An antibody Fv against an SHSP domain from Acidobacteriota

A glutamate on one strand of the target sat where the antibody's heavy and light chains met. The target was an SHSP domain-containing protein from unclassified Acidobacteriota. All structures and binding changes here were predicted by computation, and none was measured.

The target sequence: MYFEFQTEPRQGATWTAVVDVCEREMEIVIFVETPGVDRSDLQLSWNDGVLMISGHKRQEPPDCKMATYLCVERFHGRFHREIAIGIPIDHKRARAELKDGLLRIHLPKLASKPEVSNIPIS

The starting Fv: VH: EVQLVESGGGLVQPGGSLRLSCAASGFTLSDYRIHWVRQAPGKGLEWVASILTEVGVTSYADSVKGRFTISADTSKNTAYLQMNSLRAEDTAVYYCARSLTAYNKKSGSRLTMAYWGQGTLVTVSS VL: DIQMTQSPSSLSASVGDRVTITCRASQSIIGLFAWYQQKPGKAPKLLIYSNGKLASGVPSRFSGSRSGTDFTLTISSLQPEDFATYYCQQILDSTSYTFGQGTKVEIK

Predicted complex (target, then binder):
């Protein structure tokens, strides 16, 4: 079996963040794969129904002077994704957690007051 | 004032290649998301690819991944669509379009297709 | 894959009529919706974005709304210049843009 490997680090291009978008009853939850990304290298913003996710994954330099890459598959550098959420979101209560290389973003829905009423019979 | 002018369409044989251009005027192309959208004769609209040059990100519809490449030349204020391994189903009018607002604005819509060029016809036929 | 289904696929109406076009996604509708007008031989024109905002220069007789799983375009009083094909679009994210198949509006 023959495998072809990329042996040069990727350069210059911004890669697209890998995400899952999950809808729950009271919120939207977005999972972003961010292994090796520091909190200080992440930017999240909300504007007019669009969540912007951007950041930077730093490439670790080789530890020795004579290192040769034999296979390069990991994405490095800048990443970017914009998620469109057209349902009403309470963006002021939005929160995010970064743990174990996974960014979890919670977008609470704007609550509508549940209303239960008796239907009059005439 | 905002203008997008497509060019480079024509007749090409299956398996061939063609490069489309989208010349922008009245705005700085790299500040906005630029889309390519196609329309086969008598059919509806289909998104093809997008680029946000200032950030350096591209995206593609599944139907064209691996065959088409979107790019831009900021010195010429022009976006490009390189189309390789063309198939009969790629026959369409190709439009370029710009988002309503720049990616760094605090209001408006960054993902819409607000300003359109006139389109350029690509015919893939033997 | 998300599909957008418009209904009706075509219609004929008189000047002054109220016209409603409905668009339904094949699954969850949490994205943003837009509406486009296209006249024969011309590029599409943005009418409505972000689920209901009217694009600049678009007459106020056009409106868009979201109700449950449906997105609608309404023309309150059809004018002769409104003869066109109308497309809905859902935007899920910066990598996913899906158009409906179009609705052709013919003026009697």

Numbering runs sequentially along each chain. Residues marked heavy or light are the antibody's, and the rest are the target's.

That glutamate, E82, began in a salt bridge with heavy R33. Light L92 and light S94 paired with the backbone at A84 and E82, while light I30 lay against E23, I28 and I87. Heavy CDR-H3 reached toward N47 and V50.

The first trial swapped D to T at light position 93, in CDR-L3, and the variant was predicted to bind more weakly than the starting design. Threonine still touched I83, but the salt bridge to R81 became a neutral hydrogen bond. Charge near that arginine probably mattered, though some CDR-H3 contacts with N47 also disappeared.

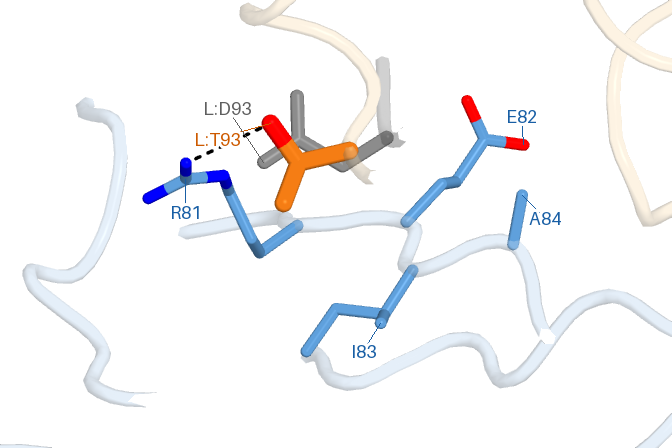
Light D to T at position 93 beside target R81 to A84, with the old side chain gray, the new one orange and the target blue. In every panel, a dashed line is a polar contact in that particular model; a bond that most other predictions lack is treated as absent in the text.

The second trial combined heavy V to I at 57, K to Q at 106 and S to G at 107 with light D to N at 93. Carrying these, the Fv bound worse than the running best in the prediction. Heavy I57 added contact with T16, and the backbone bond to N47 moved from heavy 106 to 107. Light N93 lost the salt bridge to R81, a plausible cost, though not an isolated one.

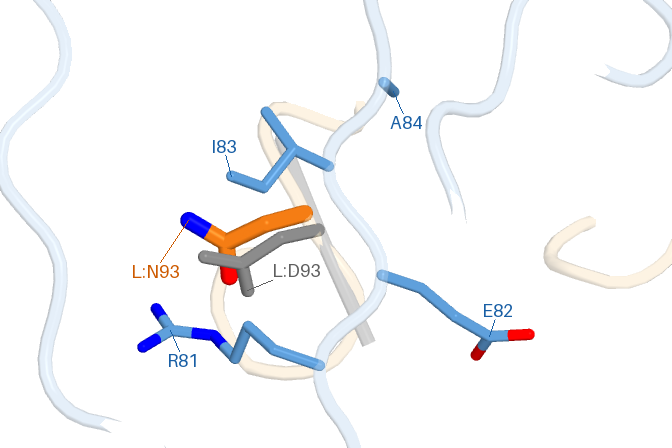
Light D to N at position 93 beside target R81 to A84.

The third trial joined light D to N at 93 with heavy V to T at 57, S to L at 107 and G to N at 108. As I read the prediction, this was a large loss for binding. Heavy T57 reached H80, heavy L107 only grazed D48, and heavy N108 hydrogen-bonded to D48. Those additions apparently could not offset losses that included the R81 bridge and a bond from light S94 to E82.

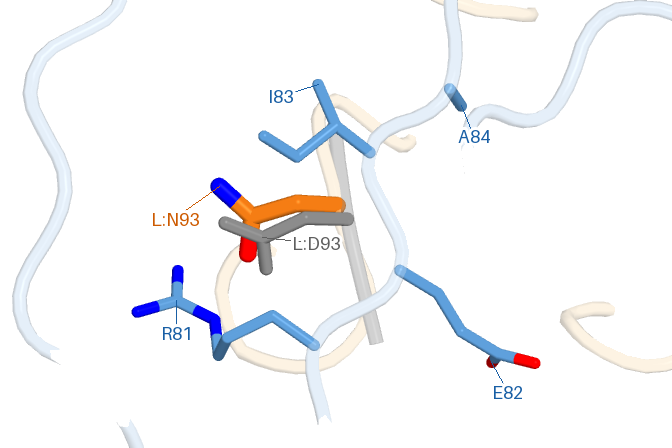
Light D to N at position 93 with target R81, E82, I83 and A84.

In the fourth trial, S to Y at heavy position 109 produced a predicted loss in binding. The serine had brushed D48, whereas the ring found no lasting partner. Heavy K105 let go of N47, but heavy A102 and heavy L52 gained contacts, so the interface offered no clear explanation.

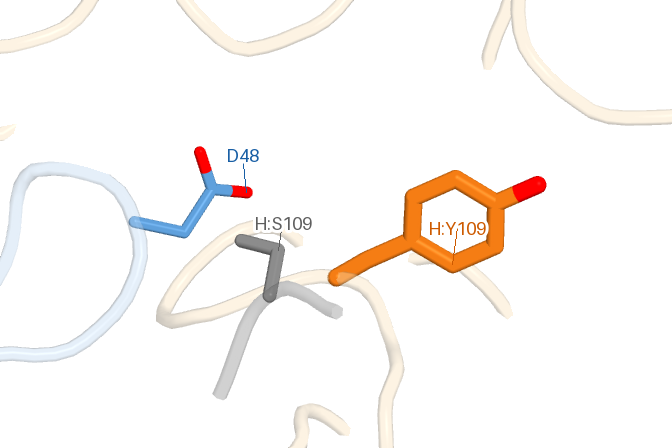
Heavy S to Y at position 109 near target D48.

With S to Y at heavy position 107, the fifth trial likely ranked alongside the running best as a binder. Both side chains merely skimmed N47, and heavy R110 lost its contact there. This part of CDR-H3 seemed to tolerate a ring without using it.

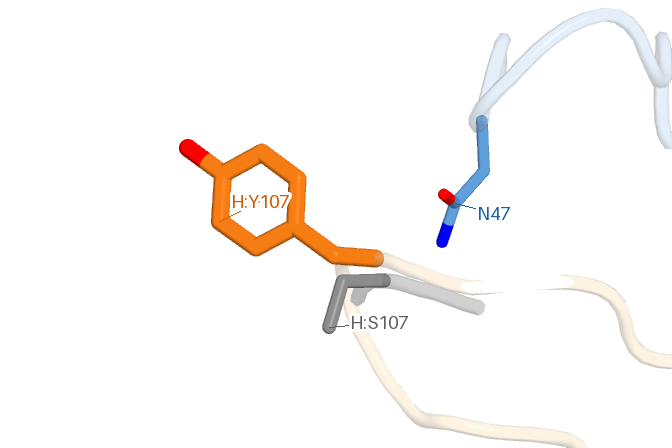
Heavy S to Y at position 107 near target N47.

The sixth trial made heavy G to P at 56, G to D at 108 and L to M at 111, plus light K to L at 53. The variant was expected to bind more weakly than the running best. Heavy P56 gained a backbone bond to T14, but heavy M111 kept V50 while losing E82. Light L53 gave up the salt bridge to D48, and heavy D108 brought an acid near that same aspartate. Either change could have made D48 a poorer partner.

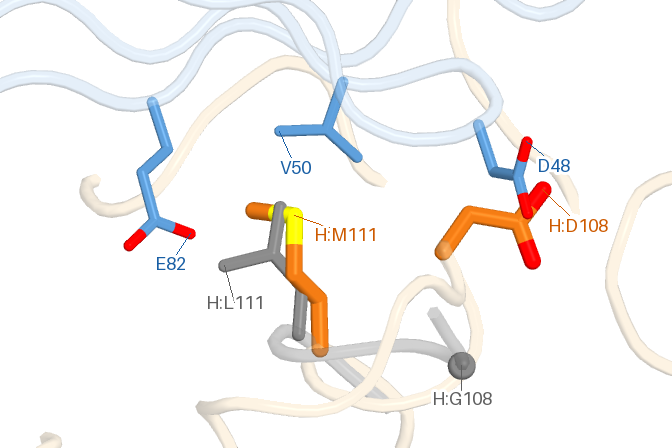
Heavy L to M at 111 and G to D at 108 with target D48, V50 and E82.

The seventh trial changed light L to R at 32, I to T at 91, L to F at 92 and S to N at 94. Carrying these, the Fv was predicted to bind far worse. No reliable bound arrangement emerged, so the new contacts were unknown. Light L32 had rested on A84 and G86, a surface with little to offer a long, charged arginine, but any of the swaps could have contributed.

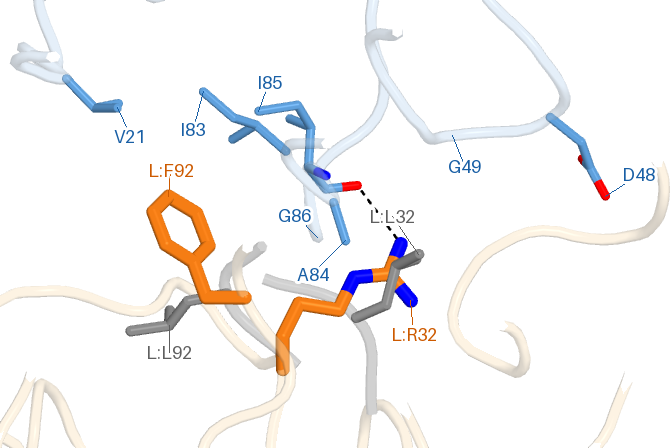
Light L to R at 32 and L to F at 92 with target V21, D48, G49 and I83 to G86.

The eighth trial brought heavy G to D at 56 together with light I to V at 30 and G to A at 31. To my eye, the prediction was a loss for binding. Heavy D56 paired with the backbone of T14, and light V30 kept the isoleucine's contacts while adding I85. Light A31, however, lost the backbone bond to G86. Glycine may have allowed a close approach that a methyl group hindered.

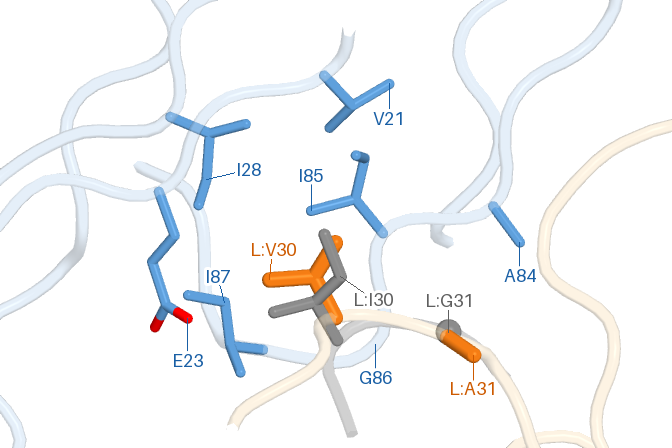
Light I to V at 30 and G to A at 31 with target V21, E23, I28 and A84 to I87.

In the ninth trial, K to Q at heavy position 106 produced no net change in predicted binding. The bond to N47 came from the backbone and survived, suggesting that the lysine's charge contributed little.

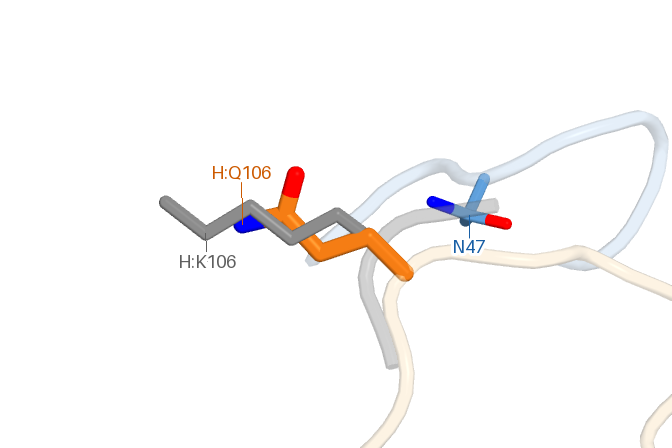
Heavy K to Q at position 106 near target N47.

With heavy L to V at 111, light I to L at 91 and light L to I at 92, the tenth trial likely ranked far below the running best. Heavy V111 kept V50 but no longer reached E82, while both light positions met A84 as before. Heavy K105 released N47, and a few contacts formed elsewhere. These modest shifts did not explain so large a drop.

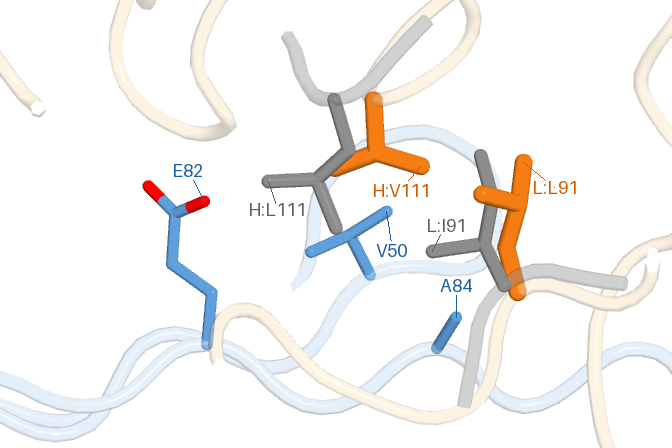
Heavy L to V at 111 and light I to L at 91 with target V50, E82 and A84.

The eleventh trial combined heavy L to I at 52 with light S to T at 28, I to V at 91 and D to F at 93. Much weaker binding was expected. Heavy 52 and light 91 stayed marginal, and light T28 lost the hydrogen bond to E23. Light F93 settled against V21 and I83 but abandoned R81, and the backbone pairing with E82 and A84 came apart. Extra nonpolar contact seemed a poor trade for that alignment.

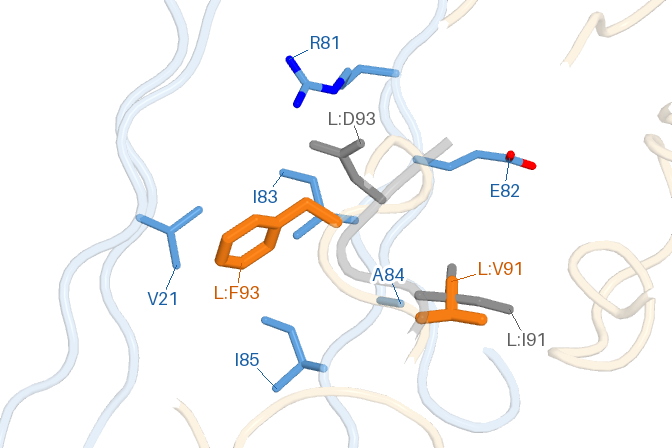
Light D to F at 93 and I to V at 91 with target V21 and R81 to I85.

The twelfth trial swapped S to D at light position 94, and the Fv was predicted to bind better. Aspartate preserved the serine's bonds to E82 and added a salt bridge to R81. That attraction apparently outweighed the nearby like charge of E82. This design became the running best.

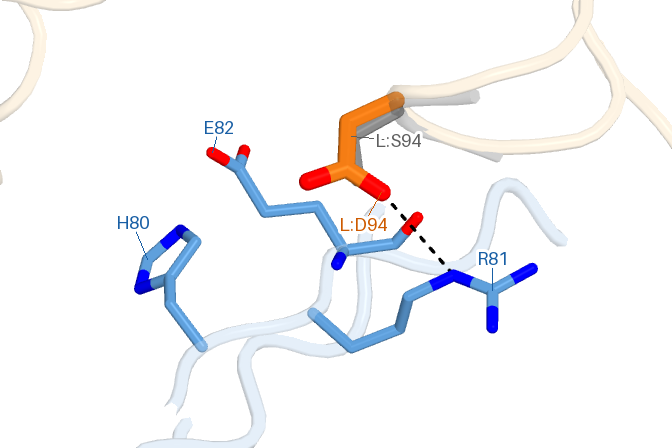
Light S to D at position 94 beside target H80, R81 and E82.

The thirteenth trial made heavy V to I at 55 and S to T at 109, with light S to I at 28 and D to L at 94. I read this prediction as a large loss. Light L94 still touched E82 but lost its hydrogen bonds there and the bridge to R81, as might be expected of a nonpolar side chain among charges. Heavy I55 also lost the bond to T14, while the other swapped positions had little contact before or after.

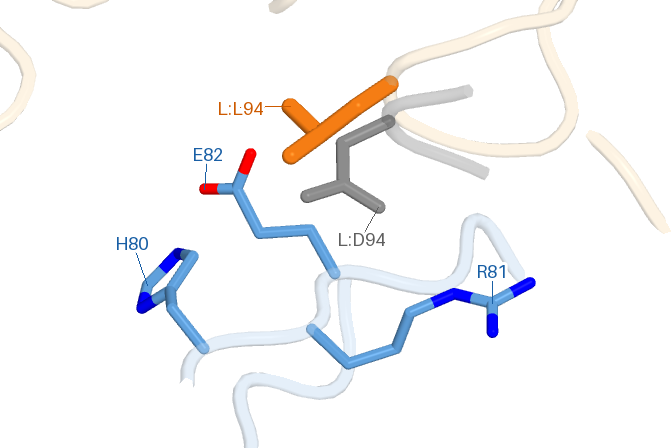
Light D to L at position 94 beside target H80, R81 and E82.

In the fourteenth trial, heavy A to S at 102, heavy G to S at 108 and light D to S at 93 produced a predicted gain. Heavy S102 stayed clear of the target, while heavy S108 hydrogen-bonded to D48, although backbone bonds to N47 were lost. Light S93 traded the R81 bridge for a hydrogen bond and kept I83. Unlike in the earlier swaps at 93, light D94 was now present, and probably supplied the needed charge. The swaps were carried forward together, with none tested alone.

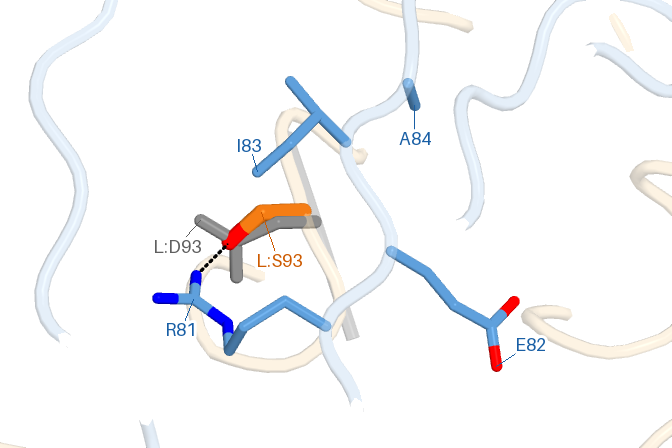
Light D to S at position 93 beside target R81 to A84.

With heavy T to P at 53, L to P at 100 and S to G at 109, plus light I to S at 29, the fifteenth trial likely ranked above the running best. None of the new residues held a steady target contact, and only light I29 had grazed it before, at I87. Heavy S107 gained a backbone bond to N47 and heavy R110 met V50, while heavy Y103 left M52 and heavy S108 lost its backbone bond to D48. Altered loop shape may have helped, but the contacts did not establish a cause. These swaps were kept.

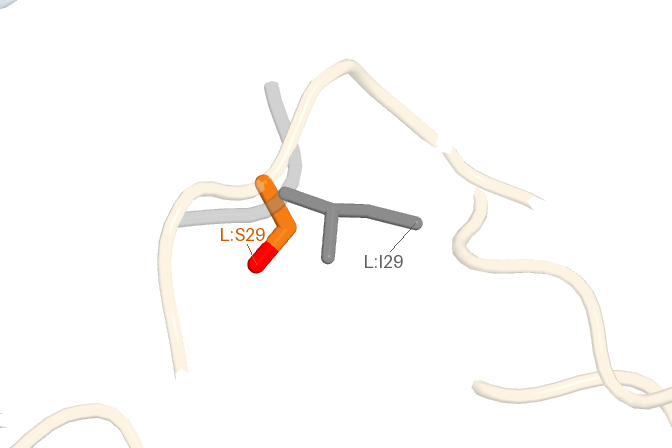
Light I to S at position 29, with no target residue near enough to be drawn.

That design was the overall best. It carried the swaps from the twelfth, fourteenth and fifteenth trials, had a confidently modelled interface, and was predicted to bind far better than the start.

Its sequence: VH: EVQLVESGGGLVQPGGSLRLSCAASGFTLSDYRIHWVRQAPGKGLEWVASILPEVGVTSYADSVKGRFTISADTSKNTAYLQMNSLRAEDTAVYYCARSPTSYNKKSSGRLTMAYWGQGTLVTVSS VL: DIQMTQSPSSLSASVGDRVTITCRASQSSIGLFAWYQQKPGKAPKLLIYSNGKLASGVPSRFSGSRSGTDFTLTISSLQPEDFATYYCQQILSDTSYTFGQGTKVEIK

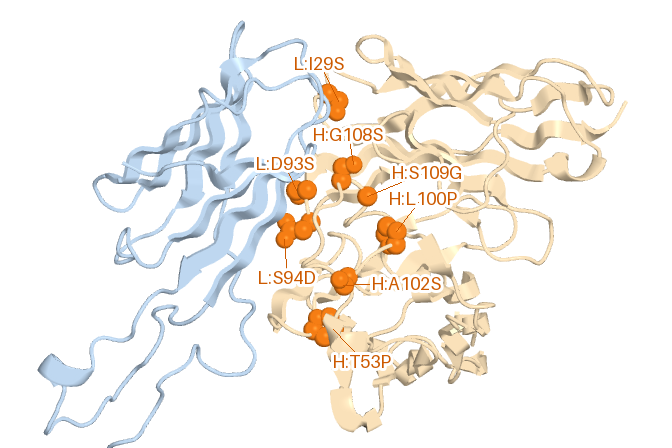
The final complex, with the target pale blue, the antibody pale orange and side chains differing from the start as orange spheres.

Taken together, the predictions favored a CDR-L3 whose backbone paired with E82 and A84, with an acid facing R81. The best arrangement put aspartate at light 94 and small polar residues at light 93 and 95. It also answered E82 with arginines at heavy 33 and 110, and D48 with lysine at light 53 and serine at heavy 108. Aliphatic side chains at light 30 and 32 covered the surface around I28 and A84 to I87, with glycine between them and leucine retained at heavy 111.

The predictions disfavored leaving R81 without an acidic partner, and tyrosine at heavy 109. Less certainly, because the swaps came in groups, they argued against large nonpolar residues at light 93 or 94, arginine at light 32 and an acid near D48.